# Designing a minibinder against 2-phospho-L-lactate transferase

The target is a bacterial 2-phospho-L-lactate transferase, possibly a single domain of the enzyme.

Target sequence: MLGMRLVGLENARASEAVLTALDEADGVIFCPSNPFVSIGPILALPGVRERVAQTPTIAISPIIGGRALKGPAAKMMAEQGLEVSALGVAQHYAGLVDGFVLDEADVRLEEAVRALGMASLVTDSVMHNAADRKRLATEILSFMKTQWA

Starting binder, 84 residues: EEVEADFVVVDDDEELAELDPNKRRIVVIAYLDPDDEDDDELARFLRDFAEASDPDDPIFFLVPRRPDGRLVLLASPDPLRRDR

Predicted complex (target, then binder):
């Protein structure tokens, strides 16, 4: 129900605690959420995008091998005429995101992602089980630390 | 202040001001797909971030919550247990 989320989020405001947390953040990580109906509306709240832009930020691709892990992101990208790929997501985030995490299925896109000015991490980003989730979280946190300089 | 199972809602910026300024802070932005009736995998992934984090690099989570989509700031409970 895209309309219901957008209406509610459009009228929402970030609390002072949220804005302070972003002001004090040394790194920001976007989970592999839909860039258009999930991450985008959060960034659109007053004061949020500009704080993220001031901070080293990495994003995890929600598109693997041309398919979304969950939800309608791939279909929405196709409907908007965007390339349905991890690169298409990276292009959407260009200018905001400093590092991008790609699945191994998308390793051929890594050079193009770096050409956007982003650092890259290629890893198995599909979360099959608890061990995969823990390994992935560890790798992403290590990648975030490389952006601190 | 409301406590959920593994996370504490942070709604007072004074709690943030008391944190050690020499520690690096990470904010994880996550969203649960509203069309997905089972969001346990994302919640488990957020817990895995908390468990994988260095105690010197505290992690906060920024999550929209139902019904109004209001952003909620979450922190791990005070970890009496380190090196997990």
């Amino acid at each position: 129900m895209l309309g219901m989320r957008l209406v509610g989020l459009e009228n929402a405001r970030a609390s002072e605690a949220v804005l302070t947390a972003l002001d004090e953040a040394d790194g920001v990580i976007f989970c592999p959420s839909n860039p258009f109906v999930s991450i985008g509306p959060i960034l659109a709240l007053p004061g949020v995008r500009e704080r993220v832009a001031q901070t080293p930020t990495i994003a995890i691709s929600p598109i693997i091998g041309g398919r979304a892990l969950k939800g309608p992101a791939a279909k929405m990208m196709a409907e908007q005429g965007l390339e349905v790929s991890a690169l298409g997501v990276a292009q959407h985030y260009a200018g905001l995101v400093d590092g991008f995490v790609l699945d191994e299925a998308d390793v051929r896109l890594e050079e193009a992602v770096r050409a956007l000015g982003m650092a890259s991490l290629v890893t198995d980003s599909v979360m099959h089980n608890a061990a995969d989730r823990k390994r992935l979280a560890t790798e992403i946190l290590s990648f975030m630390k490389t952006q601190w300089a | 202040e409301e406590v959920e199972a593994d996370f504490v809602v942070v709604d007072d910026d004074e709690e943030l001001a008391e944190l050690d300024p020499n520690k690096r802070r990470i904010v994880v932005i996550a969203y649960l797909d509203p069309d997905d009736e089972d969001d346990d995998e994302l919640a488990r992934f957020l817990r895995d971030f908390a468990e994988a984090s260095d105690p010197d690099d505290p992690i906060f989570f920024l999550v929209p919550r139902r019904p109004d989509g209001r952003l909620v700031l979450l922190a791990s409970p005070d970890p009496l247990r380190r090196d997990r």

The site centers on a target strand, G27 to F30, and the loop after it. Helices flank it, one bearing A17, V18 and A21 and another bearing R133, A137 and L141. All structures and outcomes here are computed, and none has been tested by experiment.

Each design is made from the running best and compared with it. Replacements are always in the binder.

## Across the binding face

Q: Binder L73, in strand 3, rests on target A17 and A21. How does L73Y fare?

A: The calculation is indifferent, and the starting design stays. The tyrosine only grazes target V18, while binder L16 loses touch with target T20 and A21. This patch seems to tolerate some rearrangement.

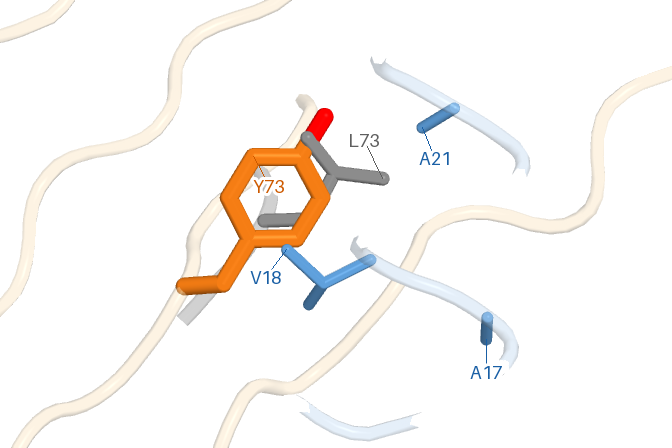
L73Y near target A17, V18 and A21, with the old side chain gray, the new one orange and target residues blue. Each close-up shows one of several predicted models, with close polar atoms joined by dashes; the discussion ignores those that don't recur across predictions.

Q: Binder L16, in helix 1, lies against target A17, T20 and A21. What comes of L16A?

A: The design is neither favored nor disfavored, and is set aside. The alanine makes no lasting contact and the binder shifts, so the leucine's packing appears dispensable.

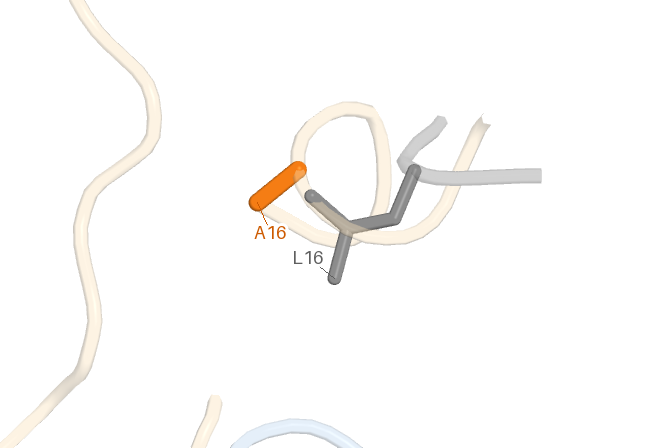
Overlay of the old and new side chains for L16A.

Q: Binder S53, in a loop, brushes target L141. What does S53D do?

A: It leaves the assessment essentially unchanged and is not kept. The aspartate has no stable target contact, probably because it sits at the interface's edge.

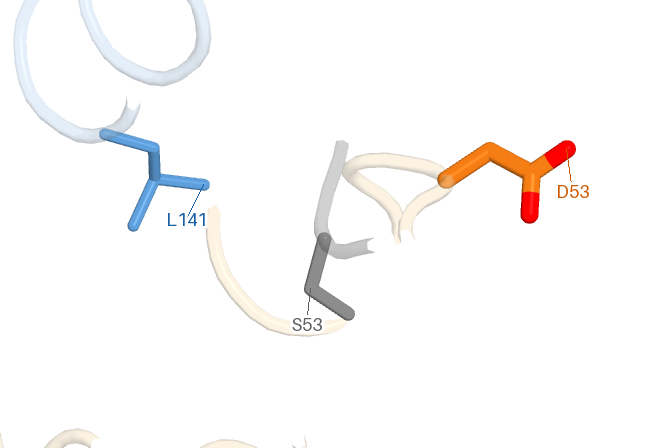
S53D beside target L141.

Q: Binder loop residue D11 grazes target A17, and V28 in strand 1 packs against target I29. How does D11I/V28E fare?

A: The calculation strongly disfavors it and finds no reliable binding arrangement. A charge against the nonpolar target I29 is a plausible cause, though the two replacements are not separated.

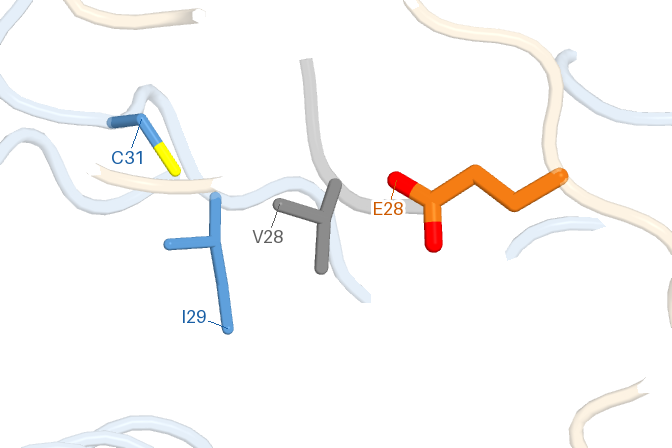
Overlay for V28E, with target I29 and C31.

Q: Binder E51, in helix 2, lightly touches target K134, and loop residue D68 lightly touches target G8. What about E51M/D68V?

A: This pair is heavily disfavored, and the binder cannot be placed with confidence. Such faint contacts do not explain the result. Losing two acidic groups may matter, but neither replacement can be singled out.

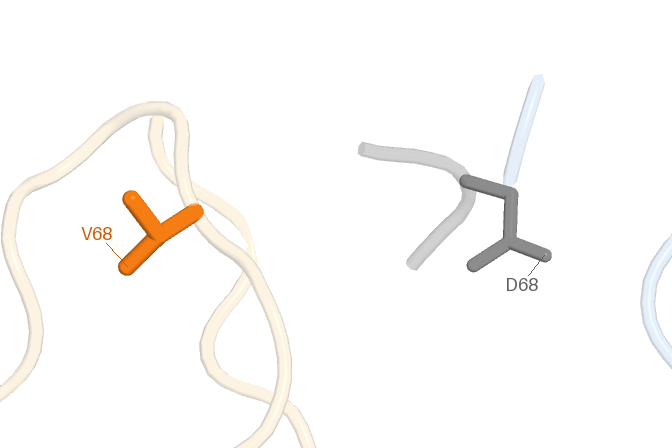
Overlay of the old and new side chains for D68V.

## Strand 2 and the helices

Q: Binder L62, in strand 2, packs against target V18. What follows from L62A?

A: The calculation favors it, and it becomes the running best. The alanine still meets target V18. Binder L71 gains backbone hydrogen bonds with target R13 and S15 and packs against A14, although binder V27 and F45 lose touch with target A25 and C31, respectively. The smaller side chain probably lets strand 3 settle against the target loop.

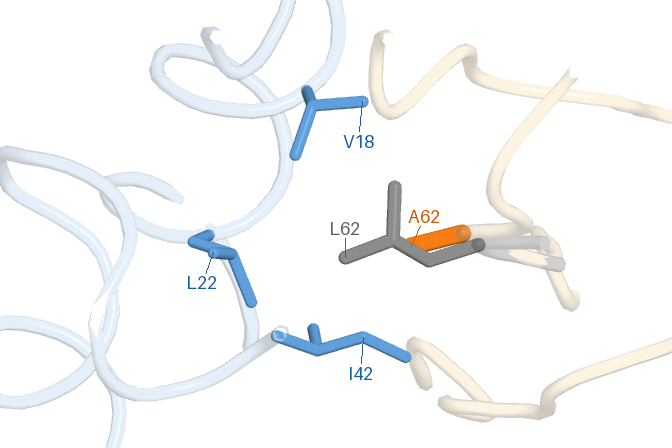
L62A with target V18, L22 and I42.

Q: Binder loop residue D12 has no persistent contact. D48, in helix 2, lies against target R133 and K134 and forms a salt bridge with R133. How does D12S/D48A fare?

A: It is favored and becomes the running best, with L62A retained. A48 still touches target R133, S12 grazes target A17, and binder D13 gains a hydrogen bond and packing with target T20. The salt bridge evidently can be spared, perhaps because exposed ion pairs compete with water. Which replacement helps is unresolved.

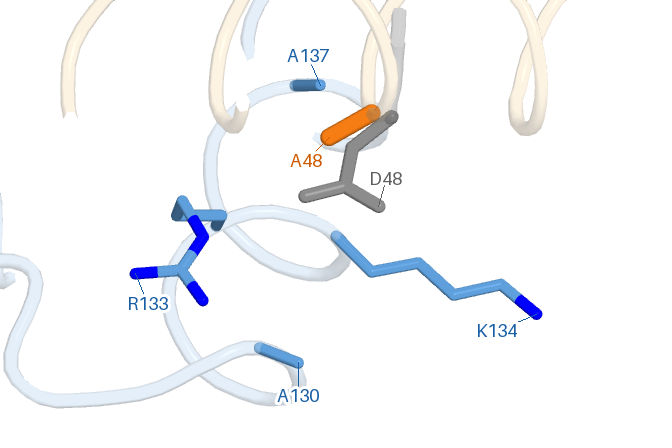
D48A with target A130, R133, K134 and A137.

## The strands and their connecting loops

Q: Binder V27, in strand 1, packs against target A21 and L22 and pairs its backbone with target G27 and I29. L73 touches target A17, V18 and A21. What does V27Y/L73M do?

A: The design is strongly disfavored. Y27 keeps the backbone pairing but trades target L22 for A25, while M73 and binder A62 both lose target V18. The ring may be too bulky between the target's strand and helix, though the methionine could contribute.

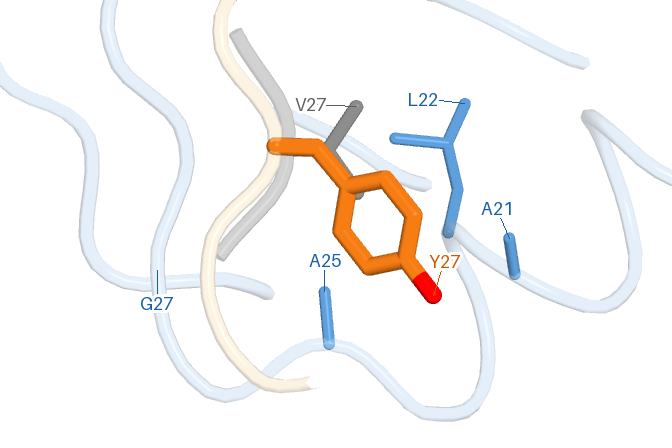
V27Y with target A21, L22, A25 and G27.

Q: Binder D68 sits at the fringe, just reaching target G8 and A12. How does D68K fare?

A: The calculation disfavors it by a wide margin. The lysine finds no steady partner, the binder moves, and binder D13 and L16 lose target T20. Reversing the charge may disturb this binder loop, but the contacts do not establish a cause.

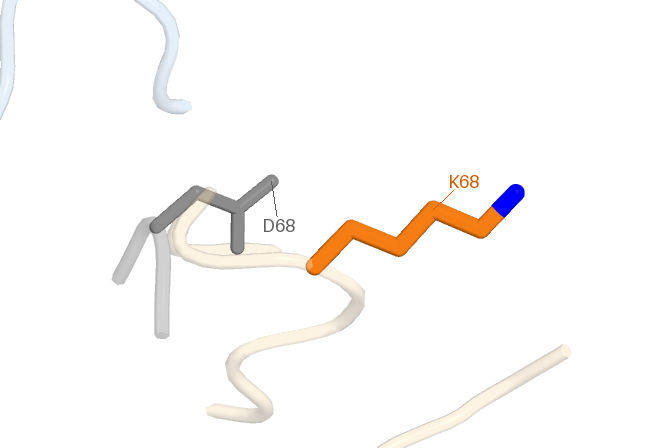
Overlay of the old and new side chains for D68K.

Q: Binder A48 touches target R133. L71, in strand 3, packs against target A14, V18, I42 and L45 and bonds through its backbone to R13 and S15. What comes of A48W/L71E?

A: The result is sharply disfavored. W48 reaches target R133 and K134, but E71 holds none of the leucine's contacts. A charge in that hydrophobic pocket is the likelier culprit, although it is not tested alone.

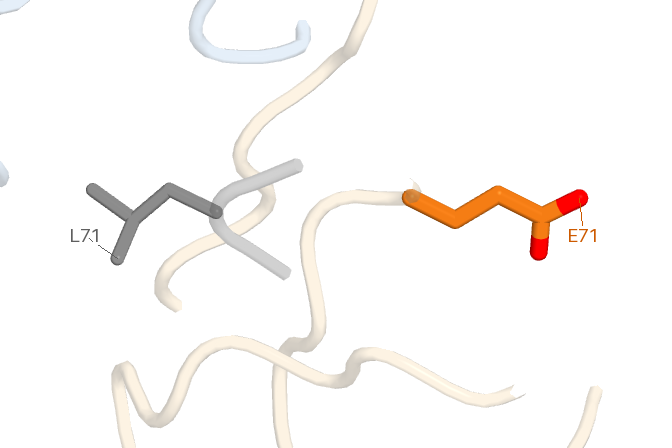
Overlay of the old and new side chains for L71E.

Q: Binder L42, in helix 2, meets target C31, and R70, in strand 3, rests on target S15. What about L42M/R70N?

A: The calculation has no real preference, so the running best stands. M42 keeps target C31 and adds P32, while N70 hydrogen-bonds to the backbone of target R13. These look like roughly even exchanges.

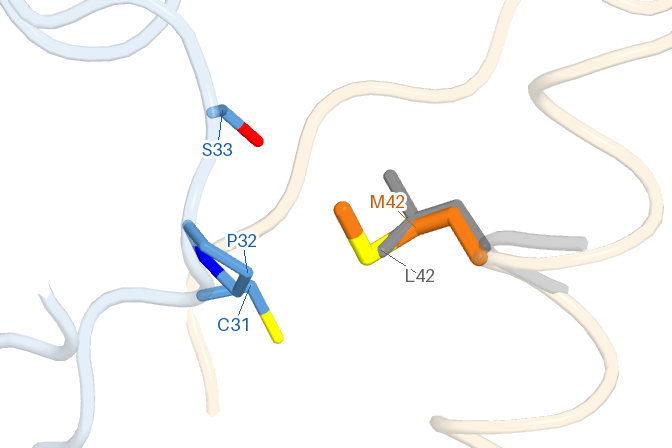
L42M with target C31, P32 and S33.

Q: Binder A30, in strand 1, lies against target C31. How does A30I fare?

A: It is strongly disfavored. The isoleucine still touches target C31, but the binder shifts. Binder L42 loses that cysteine, D38 its hydrogen bond to target K70, and D54 its salt bridge to target K145. There seems to be too little room for a branched side chain.

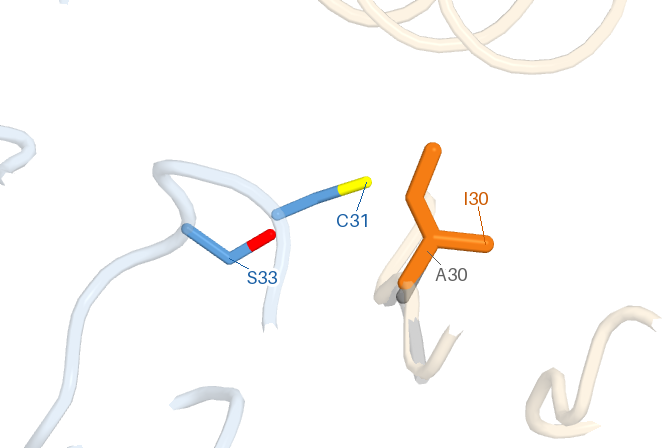
A30I with target C31 and S33.

Q: Binder I29, in strand 1, packs against target V28, F30 and I42 and pairs its backbone with target I29 and C31. What does I29E do?

A: The calculation heavily disfavors it, and no dependable complex emerges. Burying a carboxylate among these nonpolar residues would strip away its water without supplying a partner, which likely undermines the strand pairing.

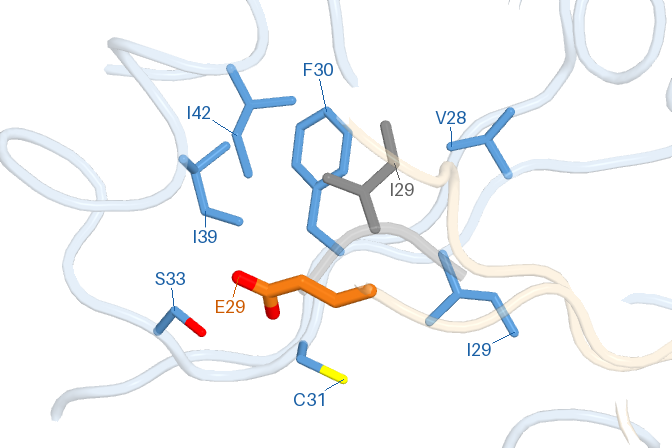
Overlay for I29E, with target V28, F30, C31 and I42 among the surrounding residues.

Q: Binder V28 packs against target I29. What follows from V28Y?

A: This design is greatly disfavored. The tyrosine touches both target I29 and C31, yet binder L42 loses target C31 and binder F45 loses target A137. The ring probably crowds helix 2 away from the target. Together with the earlier design containing V28E, this suggests a need for something compact and nonpolar.

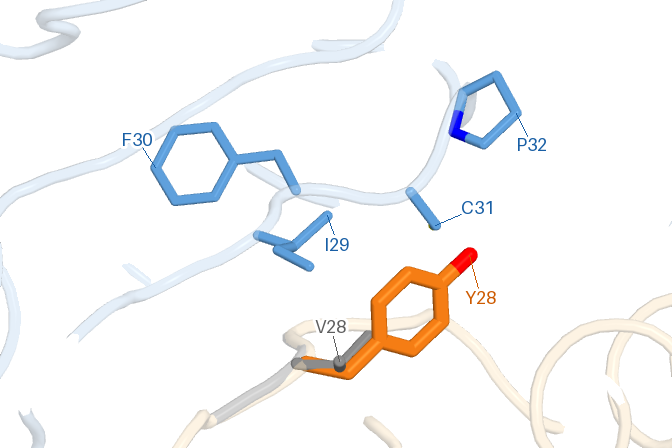
V28Y with target I29, F30, C31 and P32.

Q: Binder R70 rests on target S15. How does R70W fare?

A: It is strongly disfavored, with no trustworthy placement of the binder. Since asparagine is tolerated alongside L42M, the missing positive charge is an unlikely explanation. A rigid, bulky ring may instead obstruct strand 3's approach to the target loop.

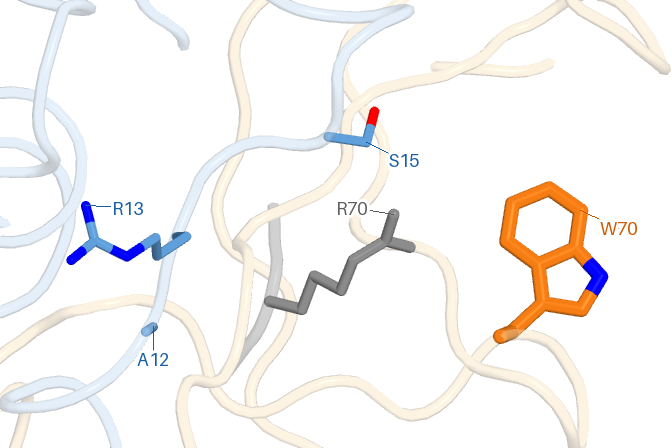
Overlay for R70W, with target A12, R13 and S15.

Q: Binder D68 makes glancing contact with target G8 and A12. What does D68R do?

A: The calculation strongly disfavors it. As with lysine, the new side chain has no stable contact, the binder shifts, and binder D13 and L16 lose target T20. Every design lacking this aspartate fares poorly, so it may support the loop's shape or charge balance.

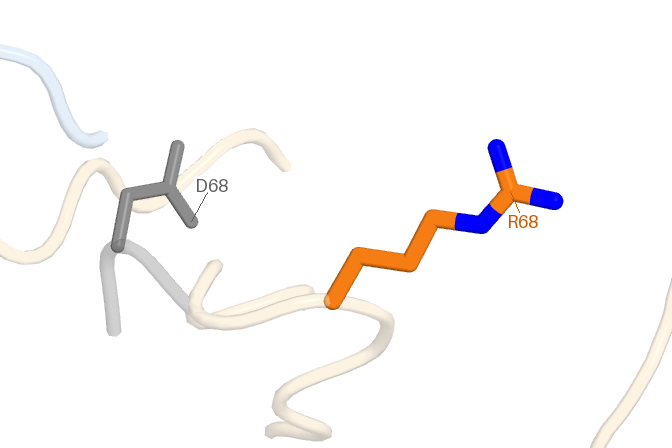
Overlay of the old and new side chains for D68R.

Q: Binder P64, in strand 2, packs against target I42, and R70 touches target S15. What comes of P64I/R70N?

A: It comes out about level and is not kept. I64 preserves the contact with target I42, and N70 again bonds to the backbone of target R13. The more distant links from binder D38 to target K70 and binder D54 to target K145 disappear, so neither seems essential.

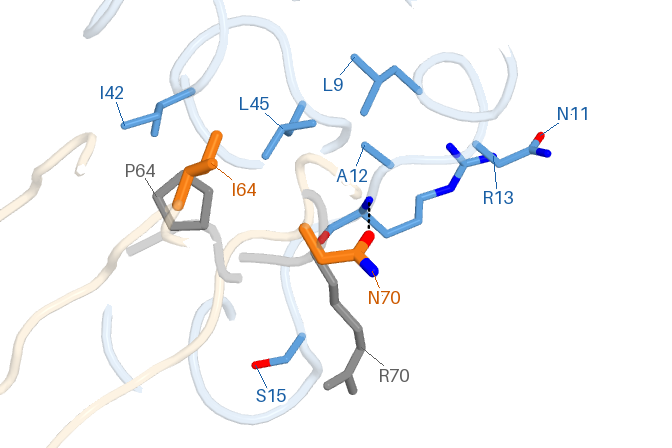
P64I/R70N with target residues including R13, S15, I42 and L45.

## The whole interface

The best design overall carries D12S/D48A/L62A. The calculation strongly favors it over the start and predicts its interface with confidence.

Final binder: EEVEADFVVVDSDEELAELDPNKRRIVVIAYLDPDDEDDDELARFLRAFAEASDPDDPIFFAVPRRPDGRLVLLASPDPLRRDR

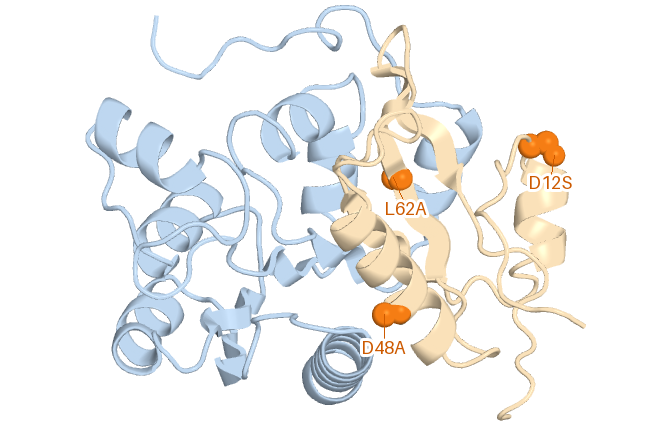
The final complex, with the target pale blue, the binder pale orange and side chains that differ from the start as orange spheres.

The predictions favor a binder that pairs its backbone with the target strand using compact, nonpolar residues: binder V27, V28 and I29, followed by a small A30. On one flank, they favor alanine at binder position 62, with L71 filling the pocket of target V18, I42 and L45 and bonding to the backbone of target R13 and S15. On the other, binder F45 and F49 cover the nonpolar face around target A137, though neither is varied here.

Binder positions 16, 53 and 73 allow some latitude, and position 48 needs no salt bridge. The predictions favor keeping binder D68 and a polar residue at position 70. They argue against charges in the hydrophobic contacts, extra bulk along strand 1, tryptophan at 70 and a positive charge at 68.